Mutating an antibody Fv against a phage tail assembly protein

Our target is a phage tail assembly protein: MAQVYKLKKPITFEGKEVSELTLDFESLTGQDLITAERQYVRSVPGNEMANLKELMKEMQVYIAALAAKCPPELILSLGLKDAAEVTRLVQVFILGDE

Our starting Fv, numbered sequentially along its heavy (HC) and light (LC) chains, is: VH: EVKLLESGPGLVQPSQTLSLTCTVSGFAFKFYEFSWVRQPPGKGLEWIAAINRNDYTSYNSALKSRLSINRDTSKSQVFLKMNSLQTEDTAIYFCTRDATFYGPDYWGPGTMVTVSS VL: DIQMTQSPPSLSASLGDKVTITCQASQDIDKFLAWYQQKPGKAPRQLIRYASELDLGTPSRFSGSGSGRDFSFSISNVASEDIASYYCLQDYSLDTFGAGTKLEIK

Computed backbone of the complex, before any changes:
Amino acid sequence: MAQVYKLKKPITFEGKEVSELTLDFESLTGQDLITAERQYVRSVPGNEMANLKELMKEMQVYIAALAAKCPPELILSLGLKDAAEVTRLVQVFILGDE
Amino acid sequence: EVKLLESGPGLVQPSQTLSLTCTVSGFAFKFYEFSWVRQPPGKGLEWIAAINRNDYTSYNSALKSRLSINRDTSKSQVFLKMNSLQTEDTAIYFCTRDATFYGPDYWGPGTMVTVSS
Amino acid sequence: DIQMTQSPPSLSASLGDKVTITCQASQDIDKFLAWYQQKPGKAPRQLIRYASELDLGTPSRFSGSGSGRDFSFSISNVASEDIASYYCLQDYSLDTFGAGTKLEIK
């Protein structure tokens, strides 16, 4: 079931107003995890050595983008409180029991 | 509106250094990767260099020894230098914005560079 | 480096035809493949990304499929505005374009 997160600070992204994200974590599969990890590893030399990559904020940005069906650059453009909440929702989904 | 615009010298002589500038607007420059892609007249597309949002660079292996890509976030500009030009470097040079997962999604109109005596 | 073998190099079609272009990667590239249209004298335009996802402005008669090493691009109901060269691009490692396919309408 998709989760709607309303932005505390709406943004304009590529000429369109964004006021919410629809985060469909349940639709993601193990392939999406591999896709996100590959991008995380490519972004900075040394990231391939990180333990527990799913706890790293950059990794969580890629997973959030996949869940929202948007470019990661949109997630990076969010205000700090919204970016922190969106990445926290990823962490809760991956590691939480609920 | 996403825009990319290349500028360069047009005509250069063999052995000289090419300097190209891509000026962009309409999006958050600092979060994107950028590439240069060239196309010799009547031929296909050839990717030549990229710089990611963390300033890490990558280059076409056949051209790597002659290439340097840089950017200036404060000016929203991406730069390409190519040393030791040869006539085979004659091409249209395109600047591209590369979106994560998607590759080059926006292209400039290109700038023609002719390497001739 | 990853090589992309694109075929055919040229293609002639009648209006309304369905055409198919293929790209084969020299190694597994997952779904990191995009398709571009380049009309004469213009910059390339991305039509398809992530192997099969249409860019927002891409007409639904365009389609892409494949993963791993073998990828297809199809145009159903070919129209005169589809006269262009088409390229695949792998975005898995150090971007590589296919050699291109020139589409003509007879």

Every structure and binding outcome here is a prediction from a modelled interface, and none is measured.

We begin with HC Arg53Lys/Arg97Tyr. HC Arg53 forms a salt bridge with the target's Glu58, hydrogen-bonds to its Tyr62 and rests against its Leu76, while HC Arg97 pairs with target Glu14. Given these mutations, the candidate is expected to bind far less well than the starting design, which remains our template, the best design so far. It has no reliable bound structure to inspect. Lysine keeps the positive charge and tyrosine does not, so I suspect HC position 97.

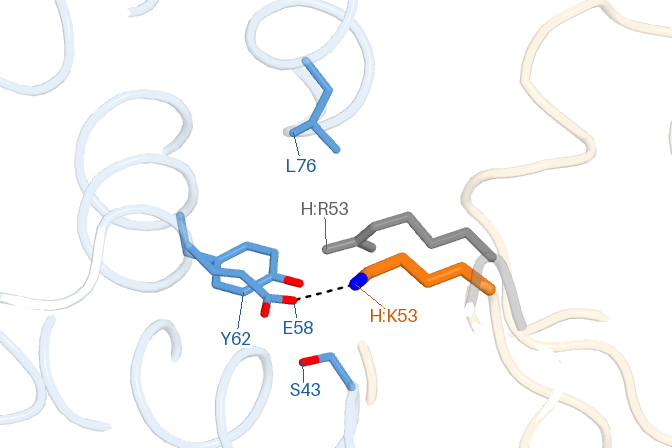
HC Arg53Lys is shown with the old side chain gray, the new one orange, and target Ser43, Glu58, Tyr62 and Leu76 blue. Only one of the repeated predictions is pictured each time, with dashes for its possible hydrogen bonds; the description keeps to bonds found in a majority of the models.

Next is HC Tyr32Ile/Asp98Lys. HC Tyr32 hydrogen-bonds to target Glu14 and lies against target Glu73, which HC Asp98 only grazes. This candidate is predicted to bind worse. Isoleucine keeps the Glu73 contact but has no hydroxyl for Glu14, and the lysine seems too peripheral for its charge to compensate.

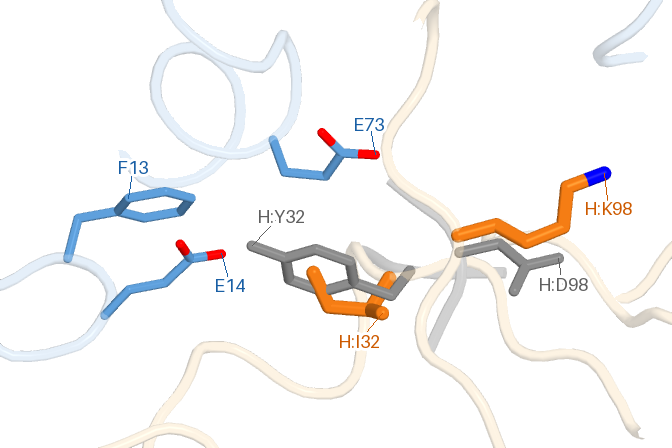
HC Tyr32Ile/Asp98Lys is shown with target Phe13, Glu14 and Glu73.

Now consider HC Thr100Gly/LC Ser93Asp. The threonine, in CDR-H3, sits against target Gln39, Tyr62 and Pro72 and hydrogen-bonds to target Glu73 through both side chain and backbone. The serine just brushes target Arg38. Carrying these mutations, the binder is improved in predicted binding and becomes the template. Glycine keeps only the backbone bond, and the aspartate still hardly reaches Arg38, so the contacts do not explain the gain. Perhaps glycine relieves crowding while the aspartate offers a complementary charge.

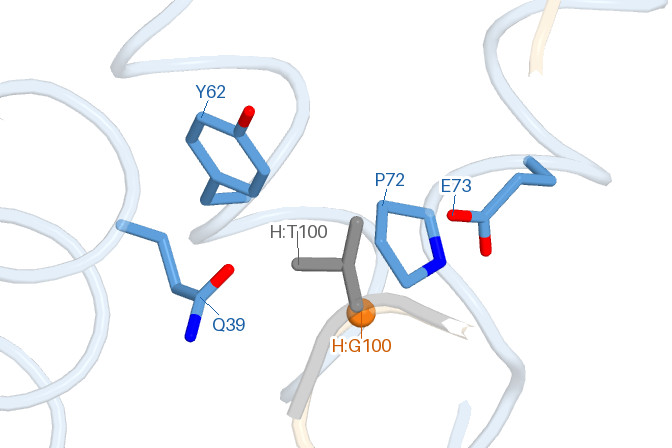
HC Thr100Gly is shown with target Gln39, Tyr62, Pro72 and Glu73.

HC Ser58Tyr/LC Leu33Phe changes two residues that have no lasting contact with the target. Here's my read of the prediction: probably a gain in affinity, and both mutations carry forward. HC Tyr58 hydrogen-bonds to the backbone of target Arg42, as HC Asn52 now does, while LC Asp91 loses its bond there. LC Phe33 stays off the target. Tyrosine's longer reach is the likelier explanation, though the phenylalanine could help indirectly.

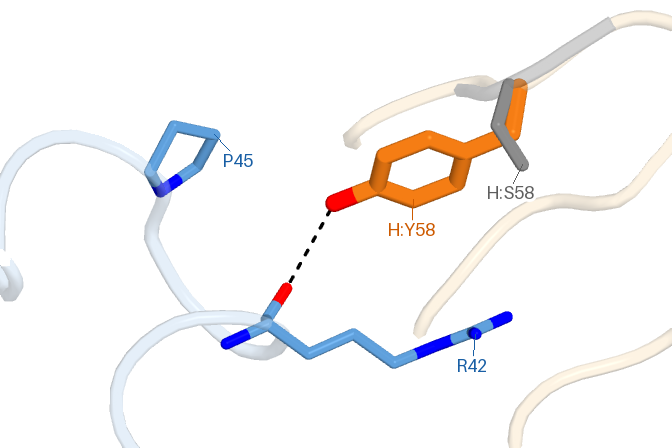
HC Ser58Tyr appears beside target Arg42 and Pro45.

In CDR-H2 we try HC Tyr56Gly/Tyr58Leu. HC Tyr56 covers target Val44 and Pro45, and HC Tyr58 makes the bond we just saw. With this pair, the candidate is expected to fall far short of the template. Glycine loses contact, leucine scarcely reaches target Arg42, and HC Asn52 loses its bond to that residue too. The binder apparently needs side chains that reach this helix end and the adjoining loop.

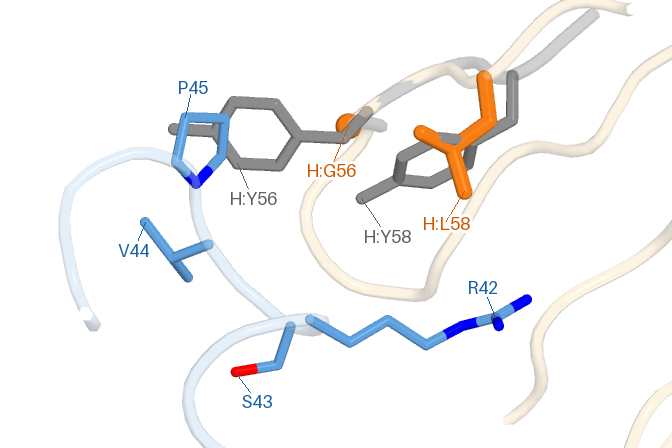
HC Tyr56Gly/Tyr58Leu is shown with target Arg42, Ser43, Val44 and Pro45.

Then comes HC Gly100Thr/LC Asp30Asn. The glycine bonds through its backbone to target Glu73, and the aspartate hydrogen-bonds to target Gln31 and Thr35. This candidate is computed to bind worse. Threonine regains its packing against target Gln39, Tyr62 and Pro72, but holds Glu73 by its side chain alone. Asparagine keeps only the Gln31 bond, and HC Asn52 releases target Arg42. Either mutation could be responsible.

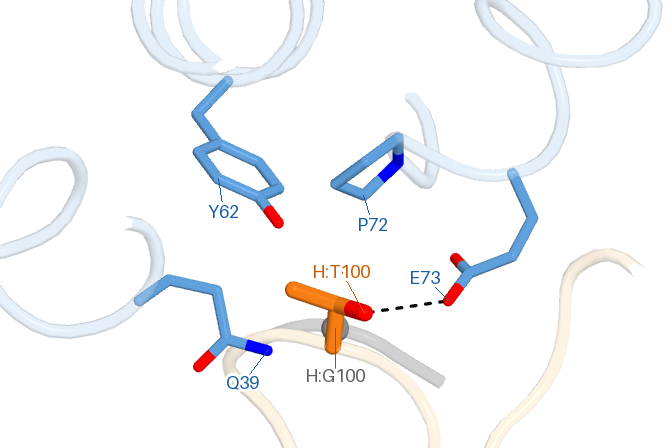
HC Gly100Thr is shown among target Gln39, Tyr62, Pro72 and Glu73.

HC Gly100Thr/LC Asp93Ser restores two starting residues. In the current template, the glycine has its backbone bond and LC Asp93 has formed a salt bridge with target Arg38. Carrying both reversions, the binder is greatly impaired in modelled binding. Threonine bonds to target Glu73 and touches target Gln39 and Pro72, while serine loses Arg38. I infer that the charge pair is useful and that threonine's extra contacts are no substitute.

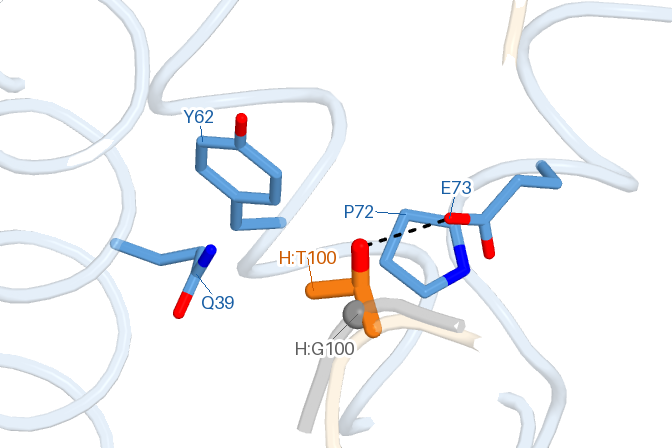
HC Gly100Thr is drawn with target Gln39, Tyr62, Pro72 and Glu73.

What about HC Asn54His/Gly100Trp? The asparagine bonds to the backbone of target Ser43 and touches target Val44, and the glycine holds target Glu73. My read of this prediction is probably a large loss in affinity. Histidine trades the backbone bond for one to target Glu58. Tryptophan spreads across target Thr35, Ala36, Gln39, Tyr62, Leu66 and Pro72, while HC Phe101 loses Gln39 and Tyr62. The new ring seems to compete with its neighbour for the same surface.

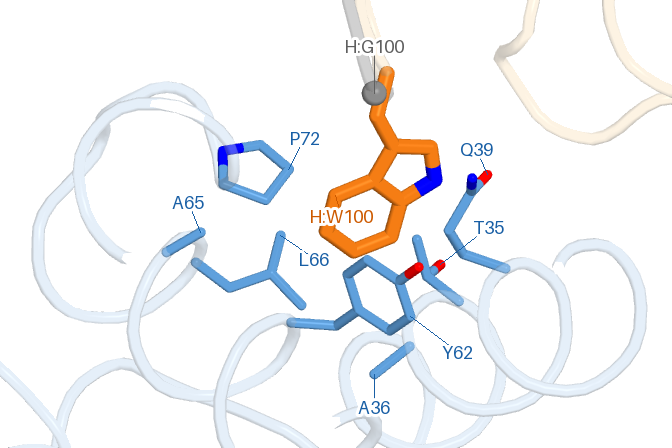
HC Gly100Trp is shown with target Thr35, Ala36, Gln39, Tyr62, Leu66 and Pro72.

HC Glu33Asp/Arg53Lys alters two charged residues. HC Glu33 forms a salt bridge with target Arg42, and HC Arg53 engages target Glu58, Tyr62 and Leu76. Given these mutations, the candidate is expected to roughly equal the template, which we keep. The shorter aspartate loses Arg42, lysine reproduces the arginine's contacts, and the light chain gains some packing. That supports, without proving, my earlier suspicion of HC Arg97Tyr.

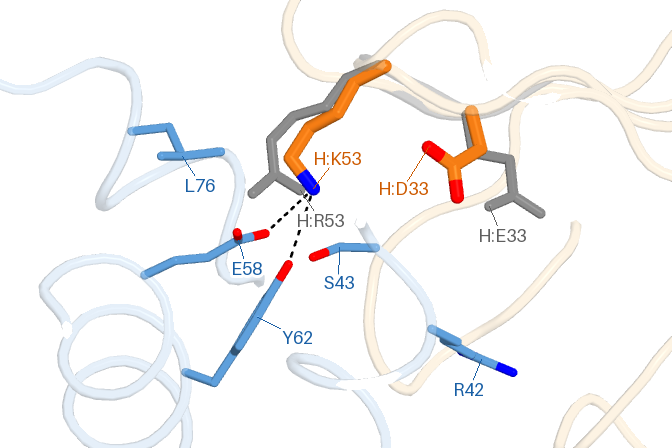
HC Glu33Asp/Arg53Lys appears with target Arg42, Glu58, Tyr62 and Leu76.

In HC Tyr102Thr/LC Asp93Lys, we replace a ring lying on target Pro71 and the acid paired with target Arg38. This candidate is predicted to bind far worse. Neither new residue holds the target, and HC Phe101 slides from target Thr35, Leu66 and Pro72 toward target Arg42 and Ser43. Aromatic rings stack well on proline, and lysine has the same charge as arginine, so both mutations plausibly hurt.

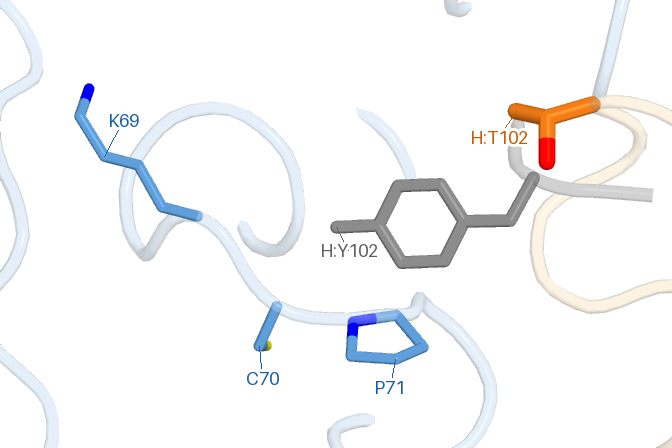
HC Tyr102Thr is shown beside target Lys69, Cys70 and Pro71.

Take HC Phe31Tyr/LC Tyr50Asn. HC Phe31 lies against target Glu73, Leu76 and Ser77, and LC Tyr50 against target Thr35. Carrying this pair, the binder is essentially unchanged in predicted binding, and the template stays. HC Tyr31 covers the same patch, presumably because the ring survives, while LC Asn50 loses contact. HC Phe101 slides just as before, so that movement alone is unlikely to explain the previous loss.

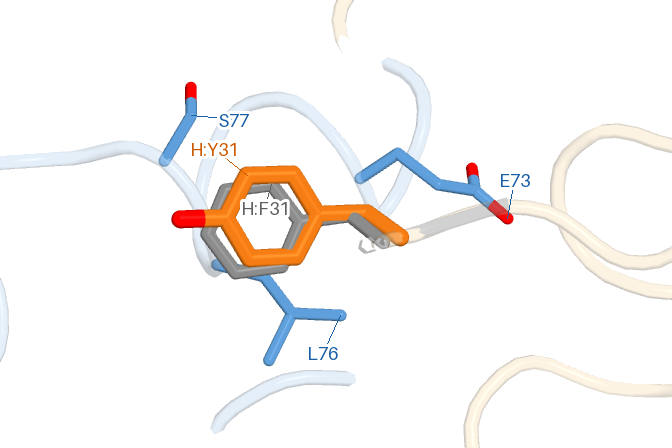
HC Phe31Tyr is shown with target Glu73, Leu76 and Ser77.

We turn to HC Tyr32Gly/Phe101Leu. The tyrosine contacts target Glu14 and Glu73, and the phenylalanine nestles among target Thr35, Ala36, Gln39, Tyr62, Leu66 and Pro72. Here I read the prediction as probably a large loss in affinity. Glycine makes no lasting contact, leucine keeps only Thr35 and Gln39, and HC Tyr102 leaves target Pro71. Leucine seems too small to span these helices, though losing HC Tyr32 may contribute as well.

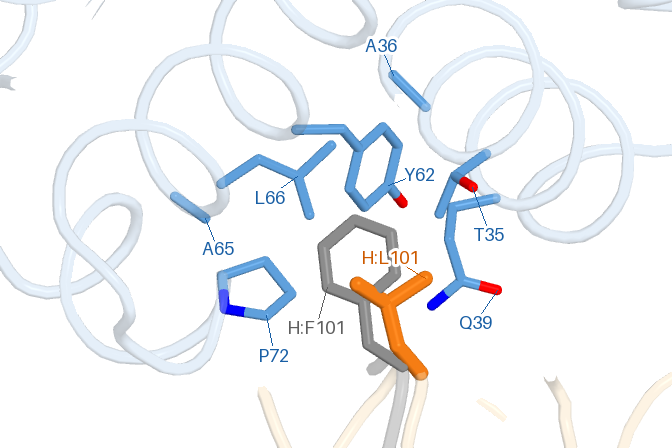
HC Phe101Leu is drawn among target Thr35, Ala36, Gln39, Tyr62, Leu66 and Pro72.

LC Asp30Asn/Asp91Phe replaces two acids, the first bonded to target Gln31 and Thr35, the second just skimming target Arg42. With these mutations, the candidate is expected to bind about as well as the template, and is not adopted. Asparagine loses those bonds, and phenylalanine finds no stable partner. New hydrogen bonds, from LC Tyr50 to target Thr35 and from the HC Phe101 backbone to target Gln39, may compensate.

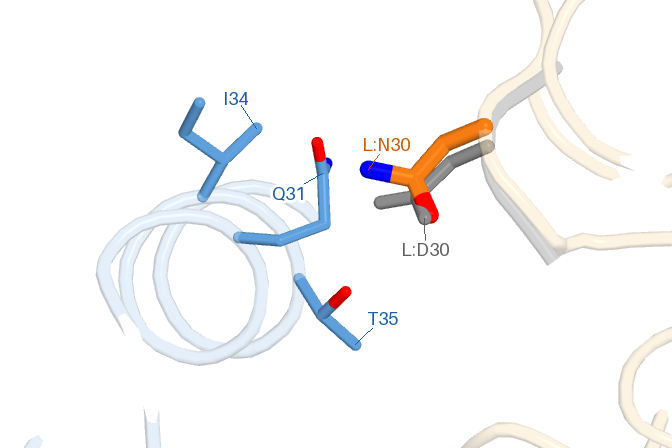
LC Asp30Asn appears with target Gln31, Ile34 and Thr35.

Next, HC Tyr56Ile/LC Asp91His changes the ring on target Val44 and Pro45 and that same acid near target Arg42. This candidate is predicted to bind better and becomes the template. Isoleucine keeps Pro45, and histidine has no lasting contact. Elsewhere, HC Tyr58 settles against target Arg42, LC Asp30 against target Thr35 and LC Tyr50 against target Leu66, although HC Asn52 loses its Arg42 bond. The gain may come from this resettling, and I cannot assign it to either mutation.

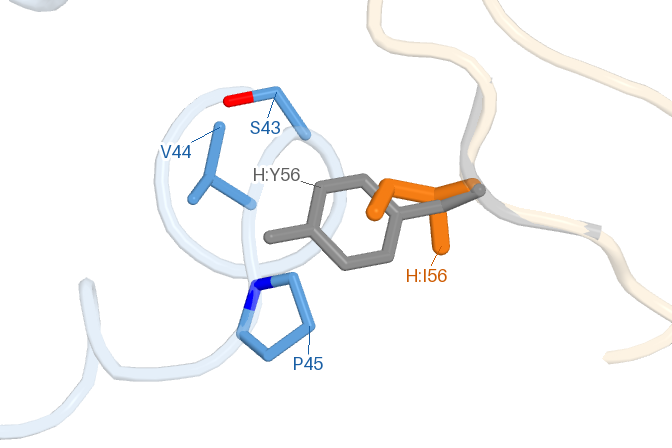
HC Tyr56Ile is shown beside target Ser43, Val44 and Pro45.

Back in CDR-H3, HC Gly100Arg/Tyr102Trp changes the residues contacting target Glu73 and Pro71, respectively. Carrying them, the binder is greatly impaired in computed binding. Arginine bonds to target Gln39 but brings its positive charge close to target Arg42, while tryptophan covers target Cys70 and Pro71. HC Phe101 loses target Thr35 and Ala36, and HC Tyr32 its bond to target Glu14. Repulsion and crowding are plausible causes.

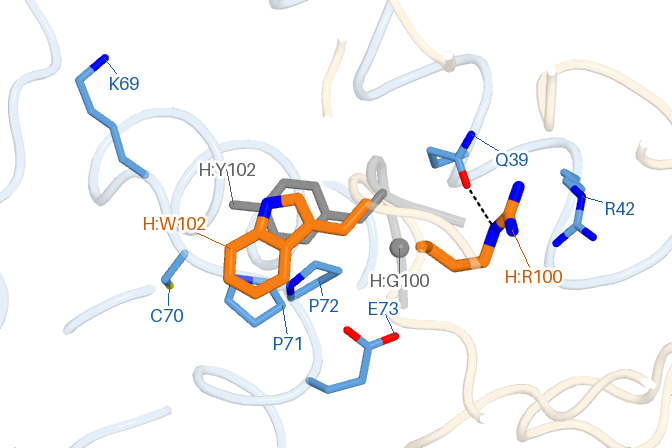
HC Gly100Arg/Tyr102Trp is shown with target Gln39, Arg42, Cys70, Pro71 and Glu73.

Now HC Gly100Gln/LC Tyr92Lys. The glycine holds target Glu73, and the tyrosine lies against target Arg38 and bonds to it through backbone. My read of the model: probably a large drop in affinity. Glutamine adds hydrogen bonds to target Gln39 and Tyr62. Lysine keeps the backbone bond but loses the packing, and LC Asp30 and LC Tyr50 no longer press against target Thr35. Added bulk in CDR-H3 and a positive charge near Arg38 could each be costly.

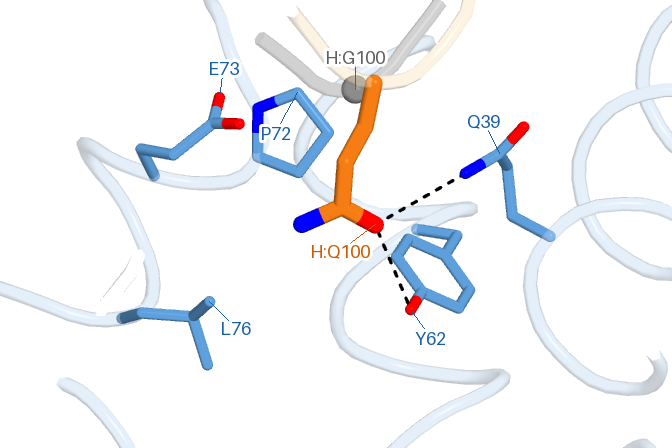
HC Gly100Gln appears among target Gln39, Tyr62, Pro72, Glu73 and Leu76.

HC Ala99Ser/Gly100Thr changes an alanine that grazes target Pro71 and Glu73, along with the glycine bonded to Glu73. Given these mutations, the candidate is expected to fall far short of the template. Both hydroxyls bond to Glu73, and threonine again meets target Gln39, Tyr62 and Pro72, yet HC Phe101 loses target Thr35 and Ala36. The extra bonds seem not to repay a disturbed fit of the loop.

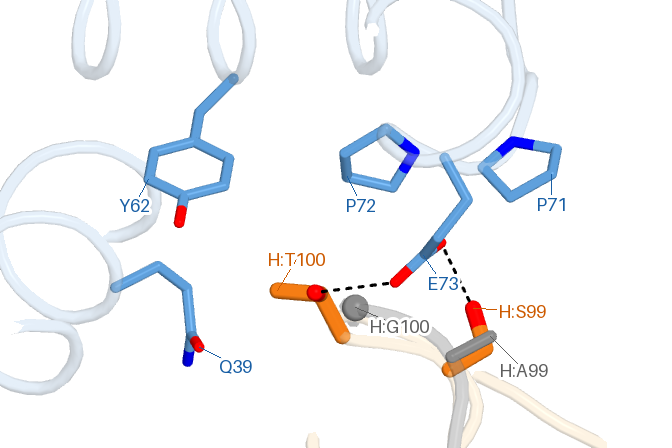
HC Ala99Ser/Gly100Thr is shown with target Gln39, Tyr62, Pro71, Pro72 and Glu73.

The best design overall carries HC Tyr56Ile/Ser58Tyr/Thr100Gly and LC Leu33Phe/Asp91His/Ser93Asp. Its interface is modelled with confidence, and it is predicted to bind far better than the start.

Here is its sequence: VH: EVKLLESGPGLVQPSQTLSLTCTVSGFAFKFYEFSWVRQPPGKGLEWIAAINRNDITYYNSALKSRLSINRDTSKSQVFLKMNSLQTEDTAIYFCTRDAGFYGPDYWGPGTMVTVSS VL: DIQMTQSPPSLSASLGDKVTITCQASQDIDKFFAWYQQKPGKAPRQLIRYASELDLGTPSRFSGSGSGRDFSFSISNVASEDIASYYCLQHYDLDTFGAGTKLEIK

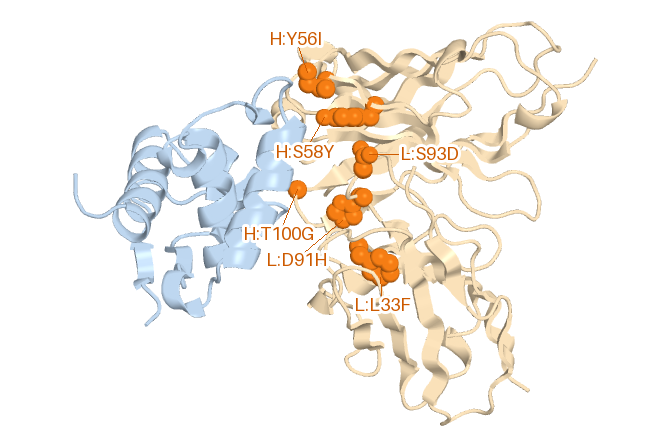
The whole final complex is shown with the target pale blue, the binder pale orange and the side chains that differ from the start as orange spheres.

So what does this target want? At the centre, the predictions favor HC Phe101 lying across the target's helices, HC Tyr102 on target Pro71, and glycine at HC position 100, bonding to target Glu73 by backbone alone. Every candidate replacing that glycine is predicted to bind worse despite added contacts there, though each carries a second mutation.

Around this centre, they favor complementary charges: HC Arg97 for target Glu14, arginine or lysine at HC position 53 for target Glu58, and LC Asp93 for target Arg38. They also favor HC Tyr32, HC Tyr58 and LC Tyr92, which combine packing with hydrogen bonding, and a hydrophobic side chain at HC position 56 against target Pro45. HC positions 31 and 33 and LC positions 50 and 91 appear more tolerant. The predictions argue against crowding CDR-H3, putting positive charge beside target Arg38 or Arg42, and cutting the main aromatic contacts back to small residues.